# Fitting a helical minibinder to a YcnI-like protein

The starting design is a 65-residue minibinder that lays two of its three helices against the target, a YcnI-like domain-containing protein from Rhodoplanes. All structures and binding effects described here are computed, with none measured.

Target sequence: MQTTAWPAWAALVAASLITSAPAAAHVTLERSEASAGAGYKAVLRVPHGCDRSATLKVRVTIPEGLIAVKPMPKPGWTLAVAKGPYQKAYDFMHGLTVKEGVREIVWTGRLADEHYDEFVFSGFVASAVAPGTTLAVPVVQECETGTAAWTEVAAPGQDPHALKKPAPLLRIVAPPEHHRHH

Starting binder: SDLLVRLFLRITGIMAPGYDPEDDPDYDADDLTPAERAQLKLLLKRVRGMSDAEFERAMRRFRRR

Computed backbone of the complex, before any changes:
């Protein structure tokens, strides 16, 4: 007579294997928070190409409220930017007002699907951006074949973890009370 | 989708230096699925603060019919 009882560890192992696909497959920001009125270093992590093909372009859209953006050059890559007007004039650095800046960055080169790389830019979160705001930083990979567009945003009430290709998100928080002395 | 991304770039005016819109492929905004259209609107709102009225005006600009 066979017993059909499964060992408890088999049920726990099976449950563990079902719990998640790792978000490591997504293009993400290394730091997903930034303070209003402060500098921010954006590190975009690119863990793979498009369906196993190599990445040839990484195209990044700079959201409104992220100003004074400068991309970091990458050895072996050609760097291009598109500048344009902001929707608002922003205060920057003690009475300077900025009305335009970098709105798109494109790195062109080759990143094999089996390699990891990072794409970096600096910027400043305008002090006018309200704490609690979430900025989307859309990223498009253009590959030897196909594209991967990290441009999806959750609708109100939608589970953001269910999105297939979510845009990288940057949550804006209030500055710390002691930030002016480091 | 590719159409969503290209419309996003055209609507926001985000172009590489030296970009010539006369060399860009034609788009028809009516070829977006309803789901893609909703996503594009949310993206434009999140990235540019675009209102519903501004979005509808932008979508009319890129119809060929």
């Amino acid at each position: 007579m066979q017993t059909t009882a499964w060992p408890a560890w088999a049920a726990l192992v099976a449950a563990s294997l079902i719990t998640s696909a790792p978000a490591a497959a997504h293009v993400t920001l290394e730091r997903s928070e930034a303070s209003a009125g402060a500098g921010y270093k954006a590190v975009l992590r690119v863990p793979h190409g498009c369906d196993r093909s190599a990445t040839l372009k990484v195209r990044v859209t700079i959201p409104e409220g992220l100003i004074a953006v400068k991309p970091m050059p990458k050895p072996g890559w050609t760097l291009a930017v598109a500048k344009g007007p902001y929707q608002k004039a922003y205060d920057f650095m003690h009475g300077l007002t900025v009305k335009e800046g970098v709105r798109e960055i494109v790195w062109t080169g080759r990143l094999a699907d089996e390699h990891y790389d990072e794409f970096v830019f600096s910027g400043f979160v305008a002090s006018a951006v309200a704490p609690g705001t979430t900025l989307a930083v859309p990223v498009v990979q253009e590959c030897e074949t196909g594209t991967a567009a990290w441009t999806e945003v959750a609708a109100p009430g939608q589970d953001p973890h269910a999105l297939k290709k979510p845009a990288p998100l940057l949550r804006i928080v209030a500055p710390p009370e002691h930030h002016r002395h480091h | 989708s590719d159409l969503l991304v290209r419309l996003f770039l055209r609507i926001t005016g985000i172009m590489a230096p030296g970009y010539d819109p006369e060399d860009d492929p034609d788009y028809d905004a009516d070829d977006l699925t309803p789901a893609e259209r909703a996503q594009l609107k949310l993206l434009l709102k999140r990235v540019r603060g675009m209102s519903d009225a501004e979005f509808e005006r932008a979508m009319r600009r890129f119809r060929r019919r």

Helix 1 of the binder rests on the target's strands, with Val5 against target Val140, Phe8 against target Thr61 and Leu9 against target Arg59. Helix 2 runs along neighbouring loops. Its Gln39, Leu42, Leu43 and Arg46 gather around the target's Pro138 and the stretch from Thr151 to Ala155, while its Val47 makes a backbone-to-backbone hydrogen bond with target Glu64. Binder Arg48 bonds to the backbone of target Ile62 and lies close to another positive charge, target Arg103.

Every swap is made in the binder. Each mutant is built from the current lead, the best design up to that point, and is compared with it.

## Helix 2 and the target loop around Val153

What does Gln39Ile do in helix 2? Predicted affinity falls. The glutamine packs against target Glu152 and hydrogen-bonds to the backbone of target Val153, a bond that isoleucine's hydrocarbon side chain cannot make. The mutant has no reliable modelled position on the target, so the missing bond is only a possible cause.

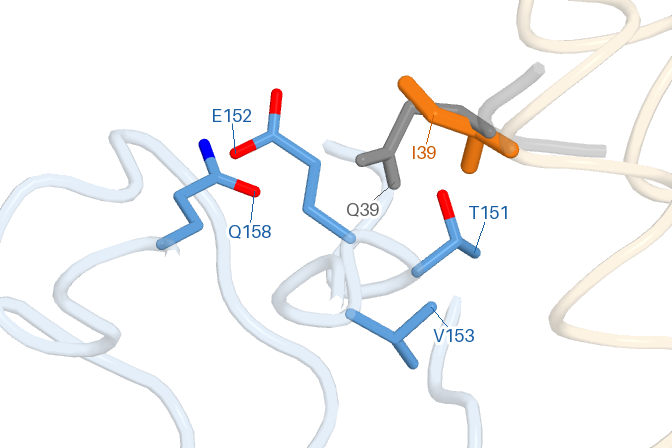
Gln39Ile is overlaid on the earlier pose near Thr151, Glu152 and Val153, with the old side chain gray, the new one orange and the target's residues blue. These views use one predicted model apiece and draw its polar contacts as dashes; a bond that most other predictions lack is treated as absent in the text.

How does Leu42Met fare, one turn along the helix? It ranks worse. Leucine lies against target Val153 and Ala155, whereas the methionine mutant cannot be placed with confidence. Both side chains are hydrophobic, but the longer, more flexible methionine may fit this small patch less well.

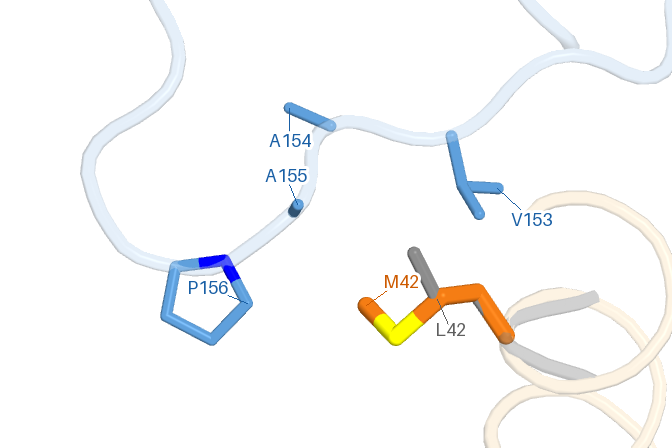
Leu42Met is overlaid on the earlier pose beside target Val153, Ala154, Ala155 and Pro156.

What happens with Gln39Tyr? Computed binding goes down, and the pose is again uncertain. Tyrosine can donate a hydrogen bond, but from the far end of a rigid ring, so it may be unable to sit where glutamine does beside target Glu152 and Val153. The starting design remains the current lead.

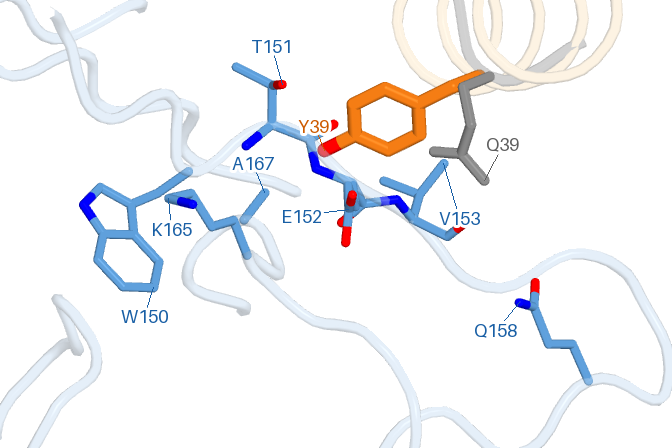
Gln39Tyr is overlaid on the earlier pose near target Trp150, Glu152, Val153 and Gln158.

## Where the two helices meet the strands and loops

What is the effect of Thr12Ile in helix 1? The predicted effect is positive, and this mutant becomes the current lead. Threonine has no lasting contact with the target, and isoleucine only grazes target Thr61, which explains little. Trading a hydroxyl for hydrocarbon may suit the nonpolar face of the helix, beside the binder's Phe8 and Leu9.

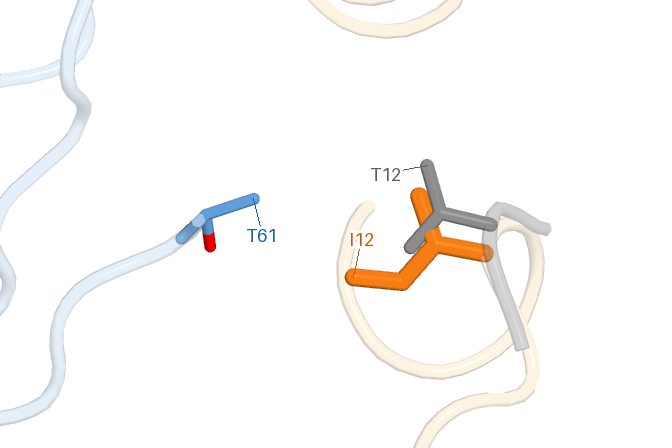
Thr12Ile is shown with target Thr61.

How do Leu43Tyr in helix 2 and Glu54Asp in helix 3 work together? Predicted affinity falls sharply. In the current lead, Leu43 rests on target Thr151 and Glu54 makes no regular contact, while the mutant yields no dependable pose. A bulky ring could crowd the interface at position 43, but the two swaps cannot be judged separately.

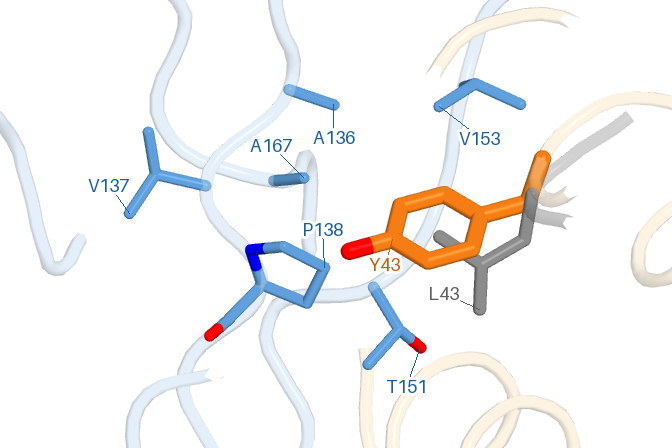
Leu43Tyr is overlaid on the earlier pose among target Ala136, Pro138, Thr151 and Val153.

Where does Leu42Phe rank? It ranks worse than the current lead. Phenylalanine keeps leucine's contacts with target Val153 and Ala155 and even reaches target Pro156. Touching more of the target is therefore no guarantee of improvement, and the contacts alone do not account for the decline.

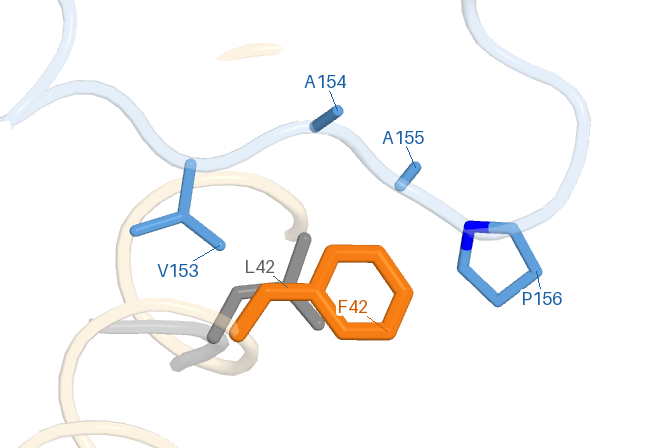
Leu42Phe is shown beside target Val153, Ala155 and Pro156.

What comes of Glu22Pro, in the loop after helix 1, paired with Arg46Gln in helix 2? Computed binding goes up, and both swaps enter the current lead. Arginine at 46 packs against target Val153, whereas glutamine lies on target Ala136 and hydrogen-bonds to the backbone of target Thr134. Its neutral amide seems well suited to an available backbone group on that strand. Binder Arg48 also gains a bond to the backbone of target Arg103.

Neither residue at position 22 holds a contact at this stage, although proline could stiffen the loop. Either swap, or both, may be responsible.

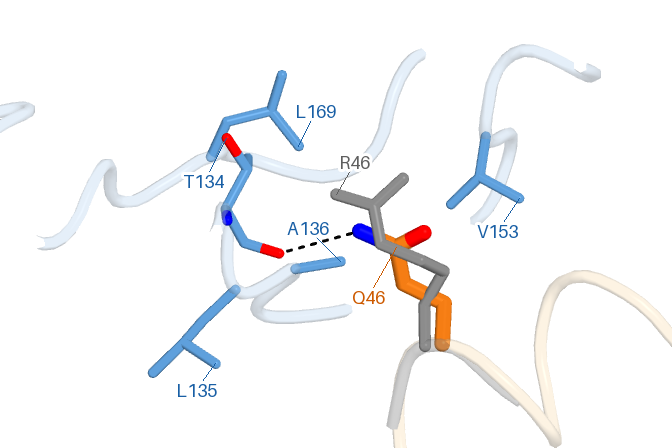
Arg46Gln is shown with target Thr134, Ala136 and Val153.

What about Val5Pro in helix 1 with Arg48His at the end of helix 2? The pair is predicted to be deleterious. Valine touches target Val140 and Ala149, but proline keeps only Ala149 and, lacking a backbone NH, may disturb the helix. Histidine hydrogen-bonds to target Arg103 but gives up the bonds that Arg48 makes with the backbone of target Ile62 and with target Gln87. New contacts from binder Tyr19 to target Glu104 and from binder Val47 to target Pro63 apparently do not compensate.

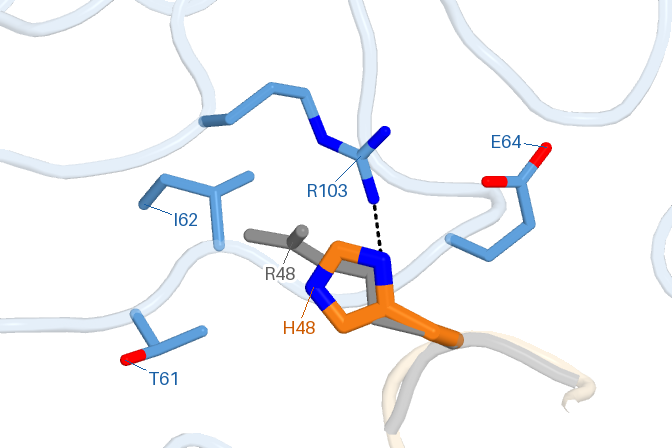
Arg48His is shown near target Thr61, Ile62, Glu64 and Arg103.

How does Leu42Ala compare with the current lead? Computed binding goes down. Alanine's lone methyl group no longer holds on to target Val153 and Ala155. With methionine and phenylalanine also ranking lower, the likely preference here is for leucine's particular size and branched shape.

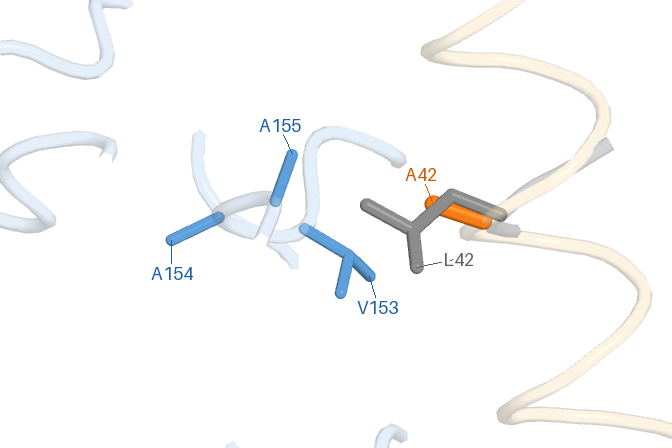
Leu42Ala is shown opposite target Val153, Ala154 and Ala155.

What does Gln46Leu do in helix 2? Its predicted effect is negative. Leucine packs against target Ala136 and Val153, and its backbone bonds to that of Ala136, but glutamine's side-chain bond to target Thr134 is gone. The surroundings shift too: binder Leu9 leaves target Arg59, binder Leu42 leaves target Ala155, and binder Arg48 loses its bond to the backbone of target Arg103. Although other packing appears, the amide seems to seat the helix better than a hydrophobic group does.

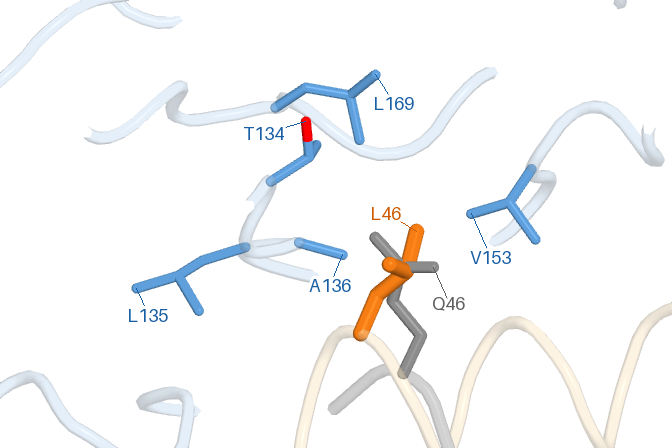
Gln46Leu is shown with target Thr134, Ala136 and Val153.

## Helix 1, the binder's loops and helix 2

What follows from Ile12Leu in helix 1 and Gly49Asp in the loop after helix 2? The mutant ranks far worse. In the current lead, Ile12 sits against target Thr61 and Gly49 brushes target Gln87, but no convincing pose emerges after the swaps. Glycine allows backbone turns that other residues adopt less easily, so aspartate may strain the loop. The altered branching at position 12 could matter as well.

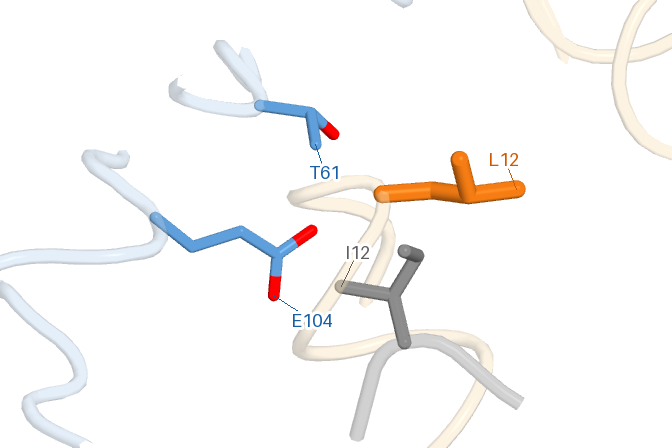
Ile12Leu is overlaid on the earlier pose near target Thr61 and Glu104.

How does the binder respond to Phe8Leu in helix 1 and Asp20Gln in the following loop? Predicted affinity drops steeply. Phe8 spans target Thr61 and Pro138, Asp20 has no persistent contact, and the mutant's placement is uncertain. Leucine may be too small to fill the ring's space, though aspartate could also be helping to shape its own loop.

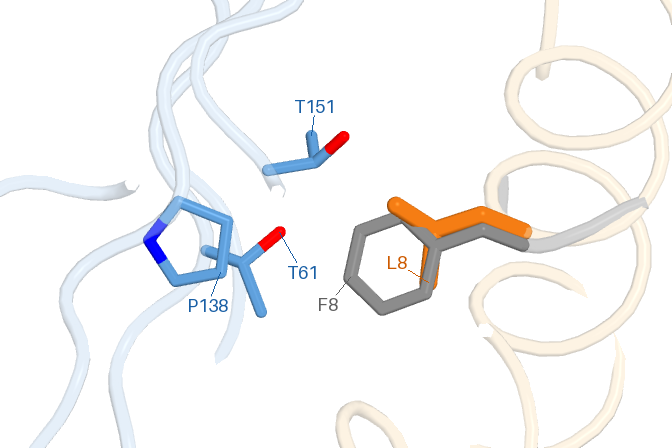
Phe8Leu is shown with target Thr61, Pro138 and Thr151.

What results from Leu9Asn in helix 1 together with Ala16Gln just beyond it? Computed binding goes down a long way. Leucine packs against target Arg59, which the polar asparagine hardly reaches. Alanine lies lightly against target Ala82, Lys83 and Gly84, whereas the longer glutamine rests on target Arg103. Binder Tyr19 gains a hydrogen bond to target Glu104, but binder Leu43 loses target Val153. Weaker hydrophobic packing at 9 and crowding at 16 are both plausible causes.

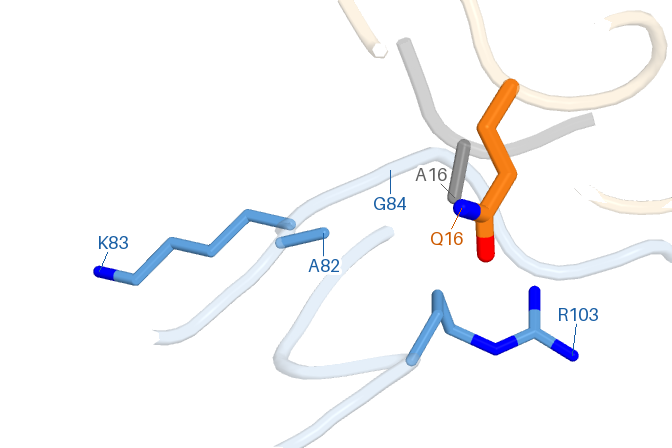
Ala16Gln is shown near target Ala82, Lys83, Gly84 and Arg103.

How do Pro22His in the loop and Leu43Ser in helix 2 turn out? They are predicted to be strongly deleterious. Leu43 covers target Thr151 and Val153 in the current lead, while Pro22 has no stable contact. The mutant does not settle into a trustworthy pose. Small, polar serine would leave that patch poorly covered, and histidine would loosen the loop, so either could contribute.

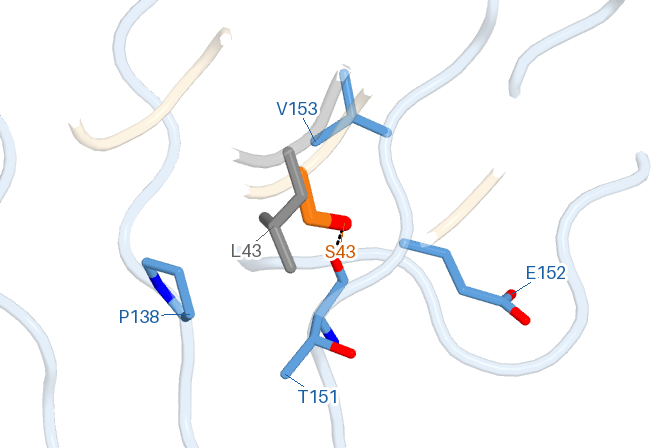
Leu43Ser is shown with target Pro138, Thr151 and Val153.

What happens when Leu9Tyr in helix 1 accompanies Gln39His in helix 2? Predicted affinity falls. Tyrosine keeps leucine's contact with target Arg59 and adds target Val140. Histidine preserves glutamine's bond to the backbone of target Val153, and packs against that residue and target Glu152. The losses lie elsewhere: binder Phe8 and Ile12 both leave target Thr61, and binder Gln46 loses its bond to target Thr134. The larger side chains may gain local contact at the cost of the overall fit.

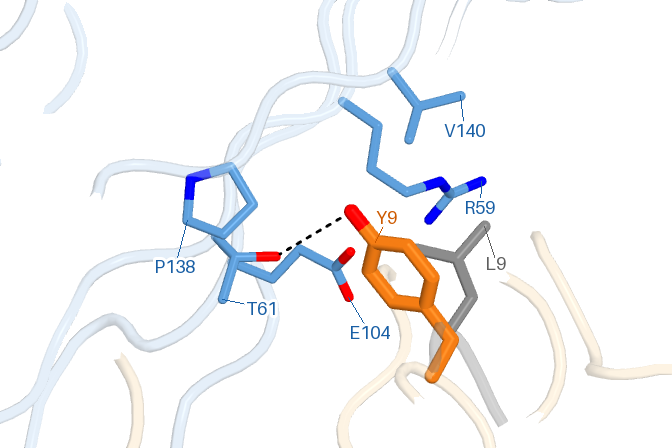
Leu9Tyr is shown among target Arg59, Thr61, Glu104 and Val140.

## The end of helix 2, helix 3 and the loop after helix 1

What do Arg48Tyr in helix 2 and Glu54Gln in helix 3 bring? Predicted affinity rises, and the current lead takes on both swaps. Tyrosine gives up arginine's bonds to the backbone of target Ile62 and Arg103, but it packs against target Thr61 and Arg103, hydrogen-bonds to target Glu104 and keeps the backbone bond to target Gln87. It also removes a positive charge from beside Arg103, which should ease repulsion. At position 54, glutamate only skims target Gln87, whereas glutamine hydrogen-bonds to it. Both swaps look helpful, but their shares are unknown.

The interface also adjusts. Binder Phe8 reaches target Thr151, binder Leu9 moves from target Arg59 to Val140, and binder Ala16 settles on target Ala82. Binder Ile12 leaves target Thr61, and binder Gln39 loses its bond to target Val153, so that bond appears dispensable in this design.

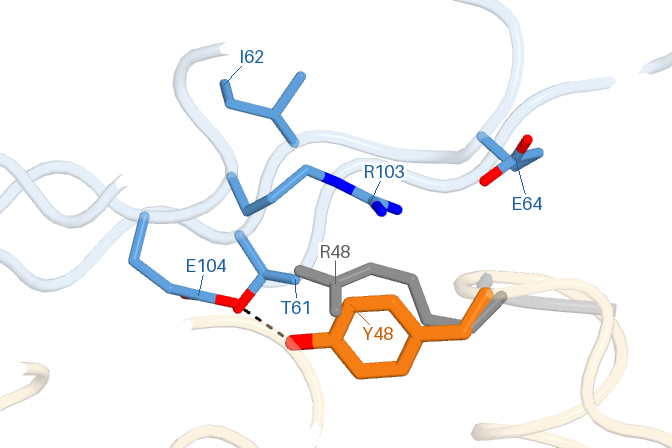
Arg48Tyr is shown with target Thr61, Ile62, Arg103 and Glu104.

What does Pro22Ala do in the loop? It ranks far worse. In the current lead, Pro22 now packs against target Arg59 and Glu142, and alanine holds neither. Binder Phe8, Leu9 and Ile12 also lose target Thr151, Val140 and Glu104, respectively, although binder Gln39 regains its bond to target Val153. This single swap suggests that proline both supplies packing and holds the loop in a shape that helps seat helix 1.

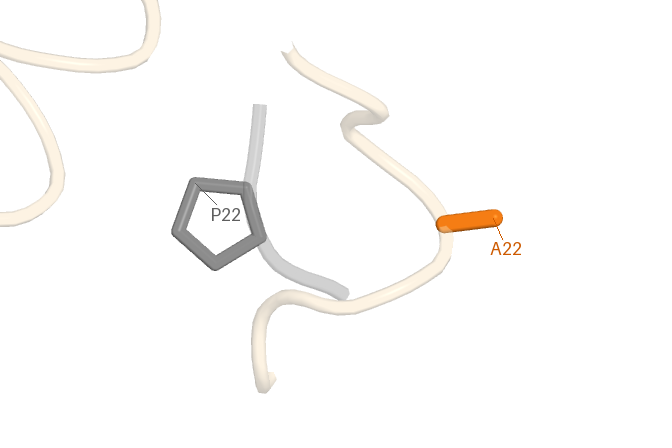
Pro22Ala is shown with the old binder overlaid on the new pose and no target residue near enough to draw.

What is the result of Met15Asn at the end of helix 1 with Tyr19Trp in the loop? The predicted effect is strongly negative. Methionine makes glancing contact with target Gly84, Pro85, Gln87 and Arg103, all of which asparagine lets go. Tyrosine hydrogen-bonds to target Arg59 and packs against target Ala82 and Glu104. Tryptophan, larger and without the hydroxyl, lies on target Glu104 and Val106 and loses the bond.

Some packing returns elsewhere, but binder Phe8, Ala16 and Pro22 lose target Thr151, Arg103 and Glu142, respectively. The loop seems to have been displaced, though neither swap can be singled out.

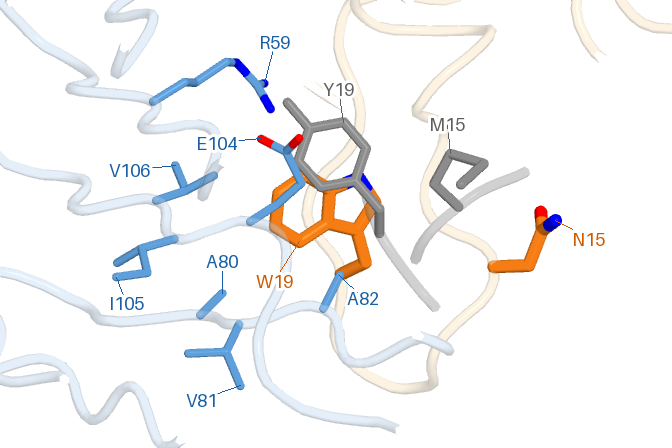
Tyr19Trp and Met15Asn are shown near target Arg59, Ala82, Glu104 and Val106, with the old binder overlaid on the new pose.

## What this target wants from a binder

The best design overall carries Thr12Ile, Glu22Pro, Arg46Gln, Arg48Tyr and Glu54Gln. It ranks far better than the start, and its interface is predicted with confidence.

Final binder: SDLLVRLFLRIIGIMAPGYDPPDDPDYDADDLTPAERAQLKLLLKQVYGMSDAQFERAMRRFRRR

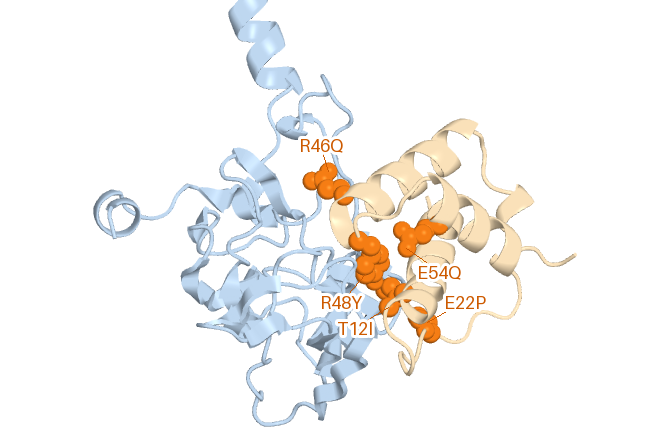
The final complex shows the target in pale blue and the binder in pale orange, with side chains that differ from the start as orange spheres.

On helix 1, the predictions favor a hydrophobic face: Val5 on target Ala149, Phe8 across target Thr61, Pro138 and Thr151, Leu9 on target Val140, and Ile12 by target Glu104. In the following loop they favor a small Ala16, a Tyr19 that bonds to target Arg59, and a rigid Pro22 against target Arg59 and Glu142.

On helix 2, they favor leucines at 42 and 43 around target Val153, with Val47 joining the backbone of target Glu64. Neutral hydrogen-bonding side chains complete the binder's interface: Gln46 for the backbone of target Thr134, Tyr48 for target Glu104, and Gln54 for target Gln87. The evidence is most direct at binder positions 12, 22, 39, 42 and 46, which were changed alone.

The predictions argue against isoleucine or tyrosine in place of the binder's Gln39, against resizing its Leu42, and against giving up its amide at 46 or its proline at 22. More tentatively, they discourage a positive charge beside target Arg103, small polar residues at binder positions 9 and 43, and larger rings that add a local contact while unsettling the rest of the fit.